# Sixteen swaps on a 63-residue minibinder against a blue (type 1) copper domain-containing protein

Target, a blue (type 1) copper domain-containing protein from unclassified Imperialibacter: MILLLTLAVLNSCSDEKKEPPPTAVGHESIGESIDPTQTDSALRNTDTYHTVVIRQMEFSPAELKVNKGDTIAWINQDITEHDITELNEEKWSSSKLPAGASWSMVVSEGADYYCSIHVVMKGKLIIE

Starting binder: MFENFSKEELIDRILYYTRELRKFGVKEDLEYYKKHLKNWPYEDLYNFLKLLYKEYEEKKRKQ

Computed backbone of the complex, before any changes:
């Protein structure tokens, strides 16, 4: 259950940026789920499947480049409930996601979105 | 910026910027925050305050 602190493992000097070590330690190469590794701190991302993590009151990544037809999954890793709501016309919404819940949709067009519960939390889907 | 603020100081600042943002039409629910912020983890308060501050600075710059 560890490794949530991988963000705190930055051991670089004050000005020199150093990429943290890979967080996926579990060896999972048997091709069971087609995913060569089940990453503990990083979620599955492919050319057509993207994950946005909701943590610390932020969408990560806040801007995501996708293609029409791709699947986007939002995973709420906060203890606070959130949602994902299209900003301009509210064309879609996940409804409330309690802690640990996830929601996915197939993207059809670019969108600005936000959490309707915490309206300054914003994200963006950019169609390529 | 807000480094080393206590949880209570973060909450006070969140409430302050929520009130200021409402003057610009940003629909932040002040009563919701007064009721629930005490239950938020420190990191959530910190990041939320940064988002509110960023929005506030943007609104002031356009004023």
């Amino acid at each position: 259950m560890i490794l949530l602190l991988t963000l705190a493992v930055l051991n670089s000097c004050s000005d020199e940026k150093k990429e943290p070590p890979p967080t996926a330690v579990g060896h999972e190469s048997i091709g069971e789920s087609i995913d060569p590794t089940q990453t503990d701190s990083a979620l599955r991302n492919t050319d057509t499947y993207h994950t946005v993590v909701i943590r610390q009151m932020e969408f990560s990544p806040a801007e995501l480049k996708v293609n029409k037809g791709d699947t986007i999954a939002w995973i709420n890793q906060d203890i606070t409930e959130h949602d994902i709501t299209e900003l301009n016309e509210e064309k879609w919404s996940s409804s409330k996601l309690p802690a640990g819940a996830s929601w996915s949709m197939v993207v059809s067009e670019g969108a600005d979105y936000y959490c309707s519960i915490h309206v300054v939390m914003k994200g963006k889907l950019i169609i390529e | 910026m807000f480094e080393n603020f206590s949880k209570e100081e973060l909450i006070d600042r969140i409430l302050y910027y929520t009130r200021e943002l409402r003057k610009f039409g940003v629909k932040e629910d002040l009563e919701y925050y007064k009721k629930h912020l005490k239950n938020w983890p420190y990191e959530d308060l910190y990041n939320f305050l940064k988002l509110l501050y960023k929005e506030y600075e943007e609104k002031k710059r356009k004023q």

Every structure and binding effect described here was computed from structure predictions; nothing was measured at the bench.

## 1. D to N at position 44

The candidate with D to N at position 44 looked like a far better binder than the starting design in the predictions, and it became the current lead. Position 44 is on the binder's helix 3. With D44, the model never settled on a believable way of docking. With N44, it did: the new side chain packed against the target's Q56 and M57 and hydrogen-bonded to the target's D78. A likely reason is charge, since an aspartate here would put a second negative group beside D78, while asparagine is neutral and still polar.

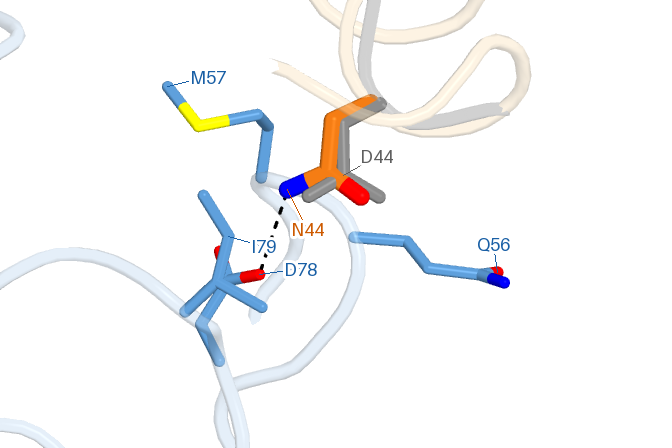
D to N at position 44, old side chain gray, new one orange and target residues blue, with the old binder laid onto the new pose near Q56, M57, D78 and I79. Here and below, any dashes link polar atoms that lie close in one sampled model; the description keeps to bonds found in a majority of the models.

## 2. E to N at position 31, with W to V at position 40

Checked in silico, E to N at position 31 plus W to V at position 40 looked like a large binder downgrade, so neither swap was kept. E31, on helix 2, had no steady contact with the target. W40, in the loop before helix 3, had been resting on the target's M57 and T80. The docked arrangement was lost in the double variant. Valine offers far less surface than tryptophan, which may be the cause, but the pair was never separated.

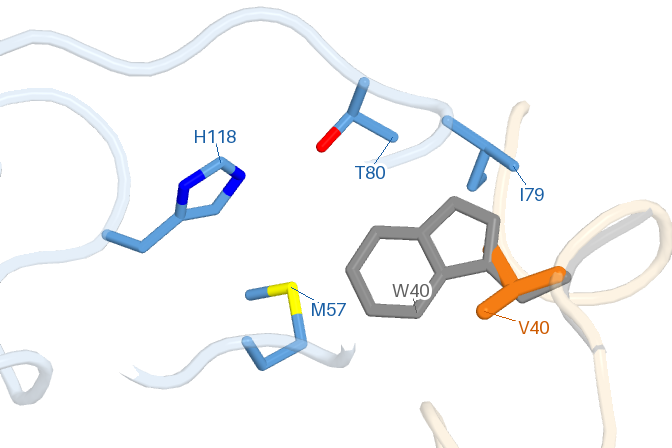
W to V at position 40, with the variant laid onto the earlier design's pose, near the target's M57, I79, T80 and H118.

## 3. K to R at position 7

Set against the current lead, the predicted affinity of the K to R candidate at position 7 came out ahead, and R7 was carried forward. This one is hard to explain. Position 7 is on helix 1, and neither the lysine nor the arginine touched the target steadily. Both are positively charged. The only recorded change at the interface was a loss, with W40 no longer packing on the target's T80. The contacts don't account for the gain.

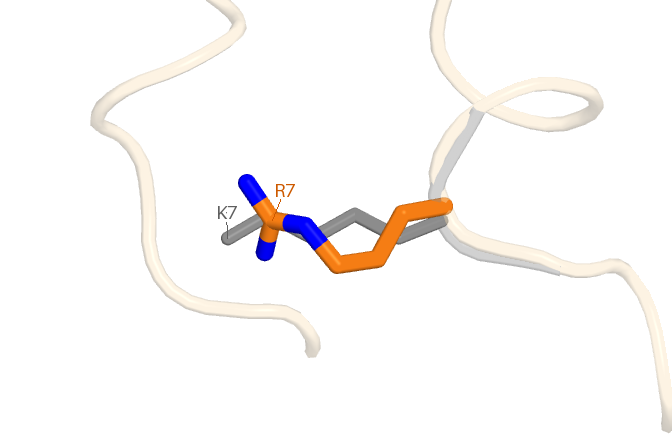
K to R at position 7, with no target residue close enough to be drawn.

## 4. N to H at position 44, with F to M at position 48

N to H at position 44 plus F to M at position 48 probably made no difference to binding, going by the predictions, and the current lead stayed as it was. H44 kept N44's contacts with the target's Q56, M57 and D78 and added I79. On the same helix, M48 still packed on M57 but traded V120 for H118. The binder's Y32 gained contacts with I117 and H118, while N47 lost its packing on E58. Histidine is polar and methionine hydrophobic, so each swap kept the general character of its position, which may be why the result was so even.

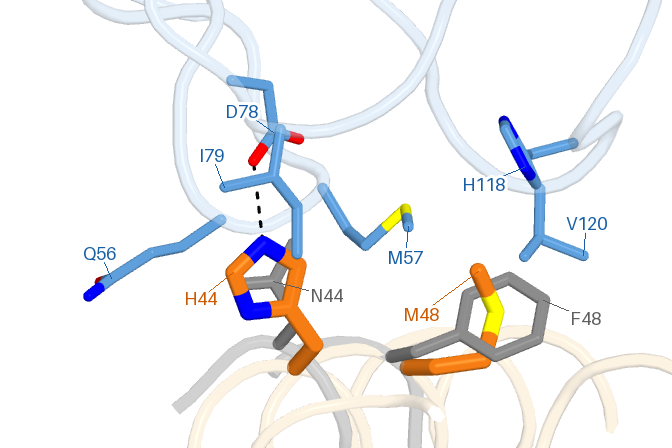
N to H at position 44 and F to M at position 48, near the target's Q56, M57, D78, I79, H118 and V120.

## 5. F to H at position 48, with E to A at position 55

The candidate with F to H at position 48 and E to A at position 55 looked like a far worse binder than the current lead in the modelling, and both swaps were dropped. F48 had packed on the target's M57 and V120; H48 kept only M57. E55, further along helix 3, had formed a salt bridge with the target's K122 and packed on V120; A55 had no charge to offer and was left with only a faint contact with V120. Y32 picked up contacts with I117 and H118, but that didn't rescue the candidate. Losing the salt bridge is a plausible cause, though the two swaps can't be told apart.

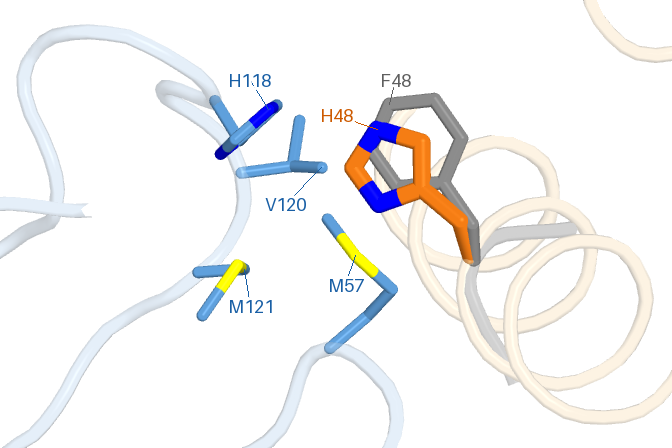
F to H at position 48, near the target's M57, H118, V120 and M121.

## 6. E to K at position 28

Checked in silico, E to K at position 28 looked like a severe binder downgrade, and E28 stayed. This residue sits in the loop leading into helix 2. Its side chain had hydrogen-bonded to the backbone of the target's V119 and V120 while packing on V119. With K28, the model no longer found a credible docked arrangement. The swap replaces a negative side chain with a positive one, which probably cost those hydrogen bonds.

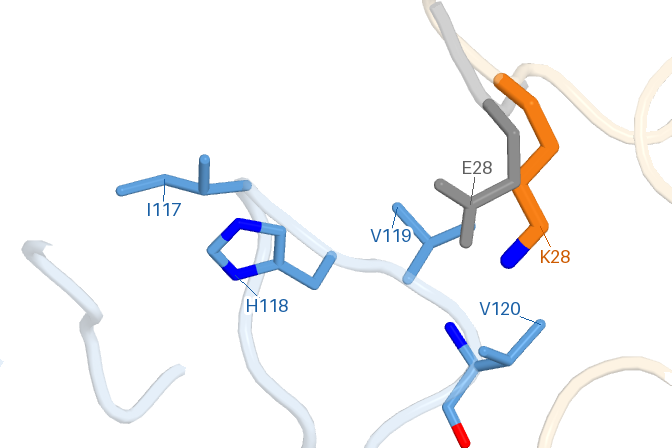
E to K at position 28, with the variant laid onto the earlier design's pose, near the target's I117, H118, V119 and V120.

## 7. F to L at position 24, with E to Q at position 43

Set against the current lead, the predicted affinity of the candidate with F to L at position 24 and E to Q at position 43 came out ahead, and both swaps were carried forward. Position 24, on helix 1, had no steady target contact before or after. Position 43, at the start of helix 3, packed on the target's Q56 either way, but lost its negative charge. Elsewhere, Y32 gained a hydrogen bond to the target's H118. That may have helped, but nothing shows which swap deserves the credit.

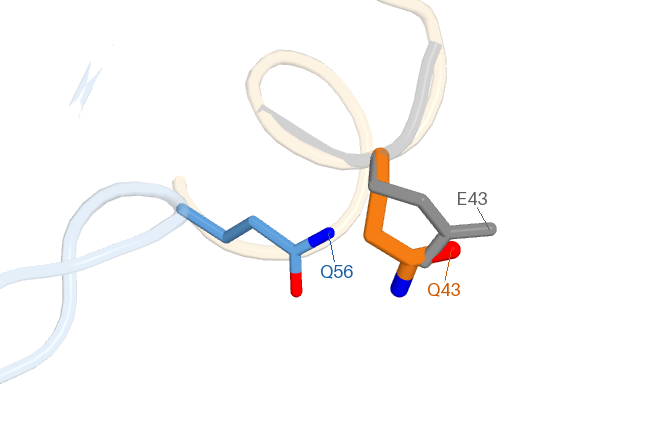
E to Q at position 43, near the target's Q56.

## 8. F to M at position 5

F to M at position 5 probably made no difference to binding, according to the predictions, and F5 stayed in the current lead. Position 5 is in the loop before helix 1, and neither side chain had a steady contact with the target. Both are hydrophobic, so an even result is unsurprising.

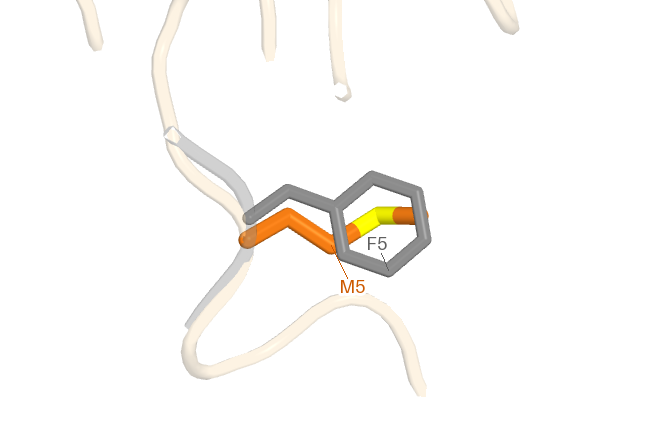
F to M at position 5, with no target residue close enough to be drawn.

## 9. Y to Q at position 32

The candidate with Y to Q at position 32 looked like a far worse binder than the current lead in the predictions, and Y32 was kept. This helix 2 residue had been hydrogen-bonded to the target's H118. With Q32, the docked arrangement fell apart in the model. Glutamine is polar too, so polarity alone was evidently not enough; the missing aromatic ring may be what mattered.

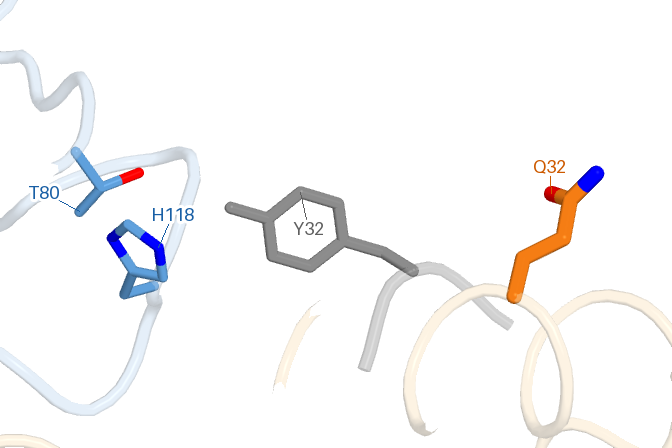
Y to Q at position 32, with the variant laid onto the earlier design's pose, near the target's T80 and H118.

## 10. E to K at position 28, with L to Y at position 52

Checked in silico, E to K at position 28 plus L to Y at position 52 looked like a major binder downgrade, and neither swap was kept. E28 had again been bonded to the backbone of the target's V119 and V120, and L52, on helix 3, had packed on V120. No dependable docking survived. K28 had already failed alone, so it could explain this result by itself, and Y52 remains unjudged.

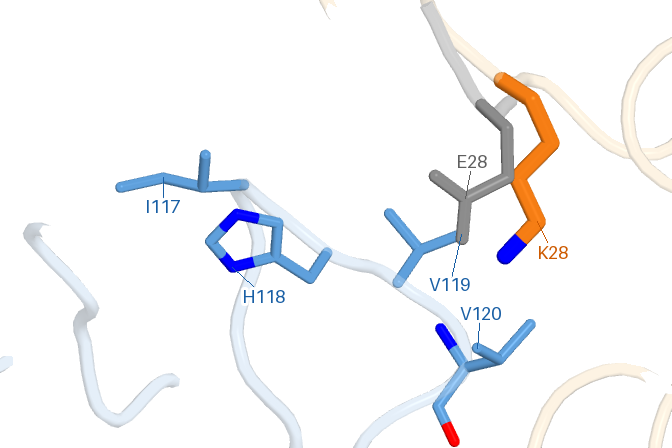
E to K at position 28, with the variant laid onto the earlier design's pose, near the target's I117, H118, V119 and V120.

## 11. N to L at position 47, with L to F at position 52

Set against the current lead, the predicted affinity of the candidate with N to L at position 47 and L to F at position 52 came out far behind, so N47 and L52 stayed. N47's side chain had hydrogen-bonded to the backbone of the target's Q56 and packed on E58. Leucine can't make that hydrogen bond. L52 had packed on V120, where phenylalanine is bulkier. Either change could have undone the docking, and the pair doesn't say which.

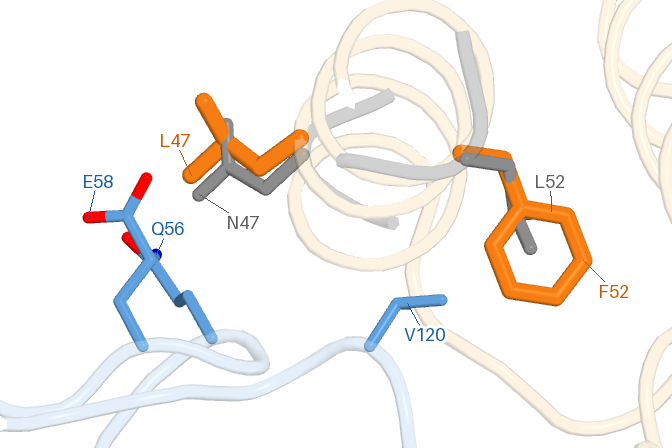
N to L at position 47 and L to F at position 52, with the variant laid onto the earlier design's pose, near the target's Q56, E58 and V120.

## 12. L to A at position 37

L to A at position 37 probably impaired binding, the predictions suggested, and L37 was retained. Position 37 is on helix 2 and had no steady target contact with either residue. The effects showed up elsewhere: E28 lost its hydrogen bond to the backbone of V119, and Y32 exchanged its bond to H118 for one to the target's E81. Alanine is much smaller than leucine, so the swap may have shifted how the binder holds those residues.

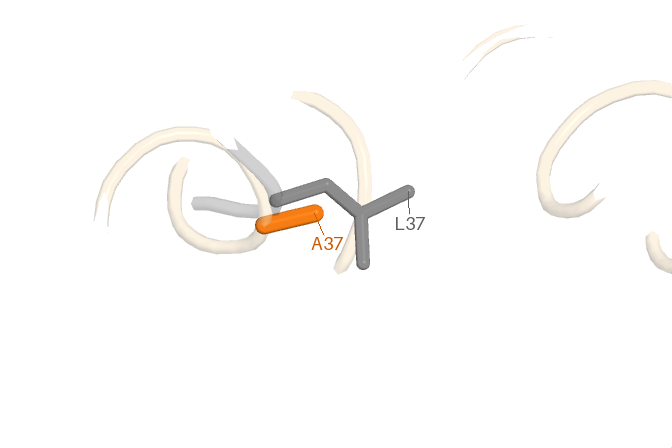
L to A at position 37, with no target residue close enough to be drawn.

## 13. N to F at position 44, with E to Y at position 55

The candidate with N to F at position 44 and E to Y at position 55 looked like a far worse binder than the current lead in the modelling, and both swaps were dropped. N44 had its hydrogen bond to the target's D78, and E55 its salt bridge with K122. Phenylalanine can't replace the first, nor uncharged tyrosine the second. The model lost its docked arrangement, with the blame unassigned between them.

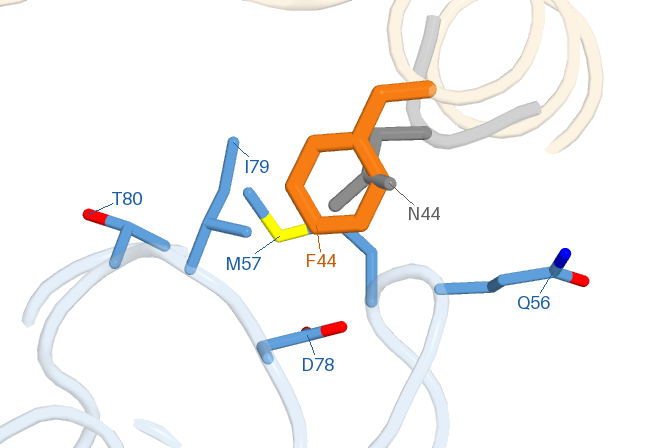
N to F at position 44, near the target's Q56, M57, D78, I79 and T80.

## 14. Y to F at position 32

Checked in silico, Y to F at position 32 looked like a binder downgrade, and the tyrosine stayed. F32 differs only in lacking the hydroxyl, and the hydrogen bond to the target's H118 went with it, leaving no steady contact at this position. W40 also stopped packing on H118. The lost hydroxyl is the likely cause. The drop was smaller than with Q32, which fits the ring having value of its own.

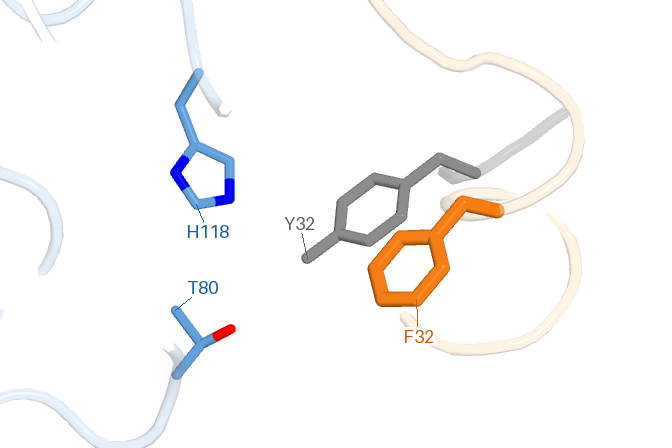
Y to F at position 32, near the target's T80 and H118.

## 15. Q to H at position 43

Set against the current lead, the predicted affinity of the Q to H candidate at position 43 came out behind, and Q43 was kept. Both side chains packed on the target's Q56, and no other contact changed. The contacts don't explain the drop.

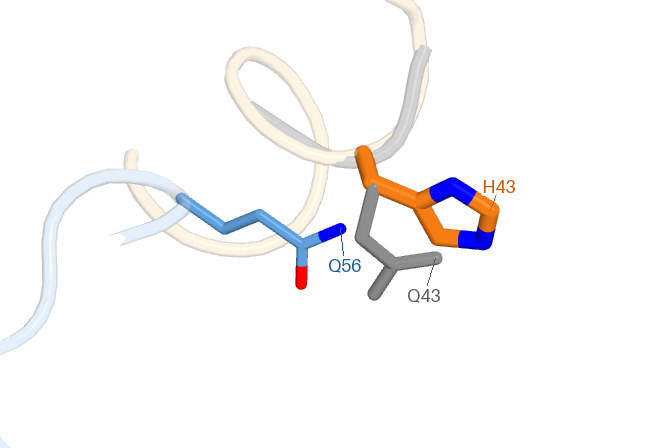
Q to H at position 43, near the target's Q56.

## 16. T to V at position 18

T to V at position 18 probably improved binding, by the same kind of prediction, and V18 joined the current lead. Position 18 is on helix 1, and neither residue had a steady target contact. Valine is similar in size to threonine but more hydrophobic, which might suit the binder's own packing, though no contact demonstrates it.

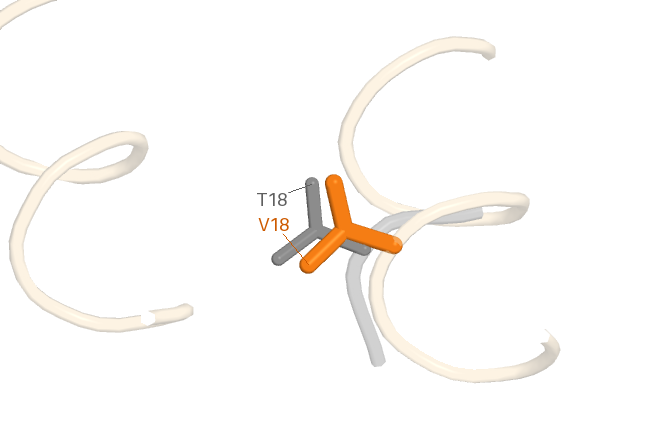
T to V at position 18, with no target residue close enough to be drawn.

## The final design

The best design overall carries five swaps: K to R at 7, T to V at 18, F to L at 24, E to Q at 43 and D to N at 44. It was predicted to bind far better than the start, with a confidently modelled interface.

Final binder: MFENFSREELIDRILYYVRELRKLGVKEDLEYYKKHLKNWPYQNLYNFLKLLYKEYEEKKRKQ

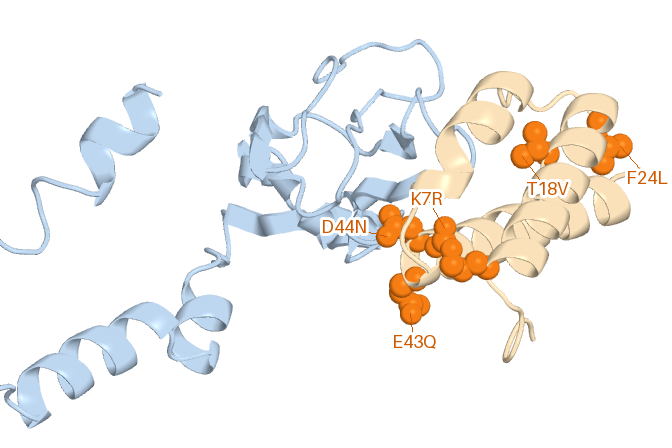
The whole final complex, target pale blue and binder pale orange, with the side chains that differ from the start as orange spheres.

## What this target wants from a binder

The predictions favor a binder that lays helix 3, the start of helix 2 and the nearby loops across the target's 56–58, 78–80 and 117–122 stretches.

Position 44 wants a neutral polar side chain beside D78. Asparagine worked, histidine was tolerated alongside another swap, and aspartate gave no usable docking. Position 28 wants an acid that can reach the backbone of V119 and V120, and lysine should be avoided there. Position 32 wants tyrosine, with both its ring and its hydroxyl, facing H118.

Other lessons are less certain because the swaps came in pairs. The predictions favor keeping E55 opposite K122, N47 near Q56 and E58, W40 over M57 and H118, and L52 against V120. Position 48 seems to want a hydrophobic side chain: methionine passed in a pair, while histidine failed in one. At position 43, glutamine beat histidine, but its advantage over glutamate was never isolated.

Finally, residues that never touch the target still deserve attention. Swaps at 7 and 18 helped in the predictions, while trimming L37 hurt.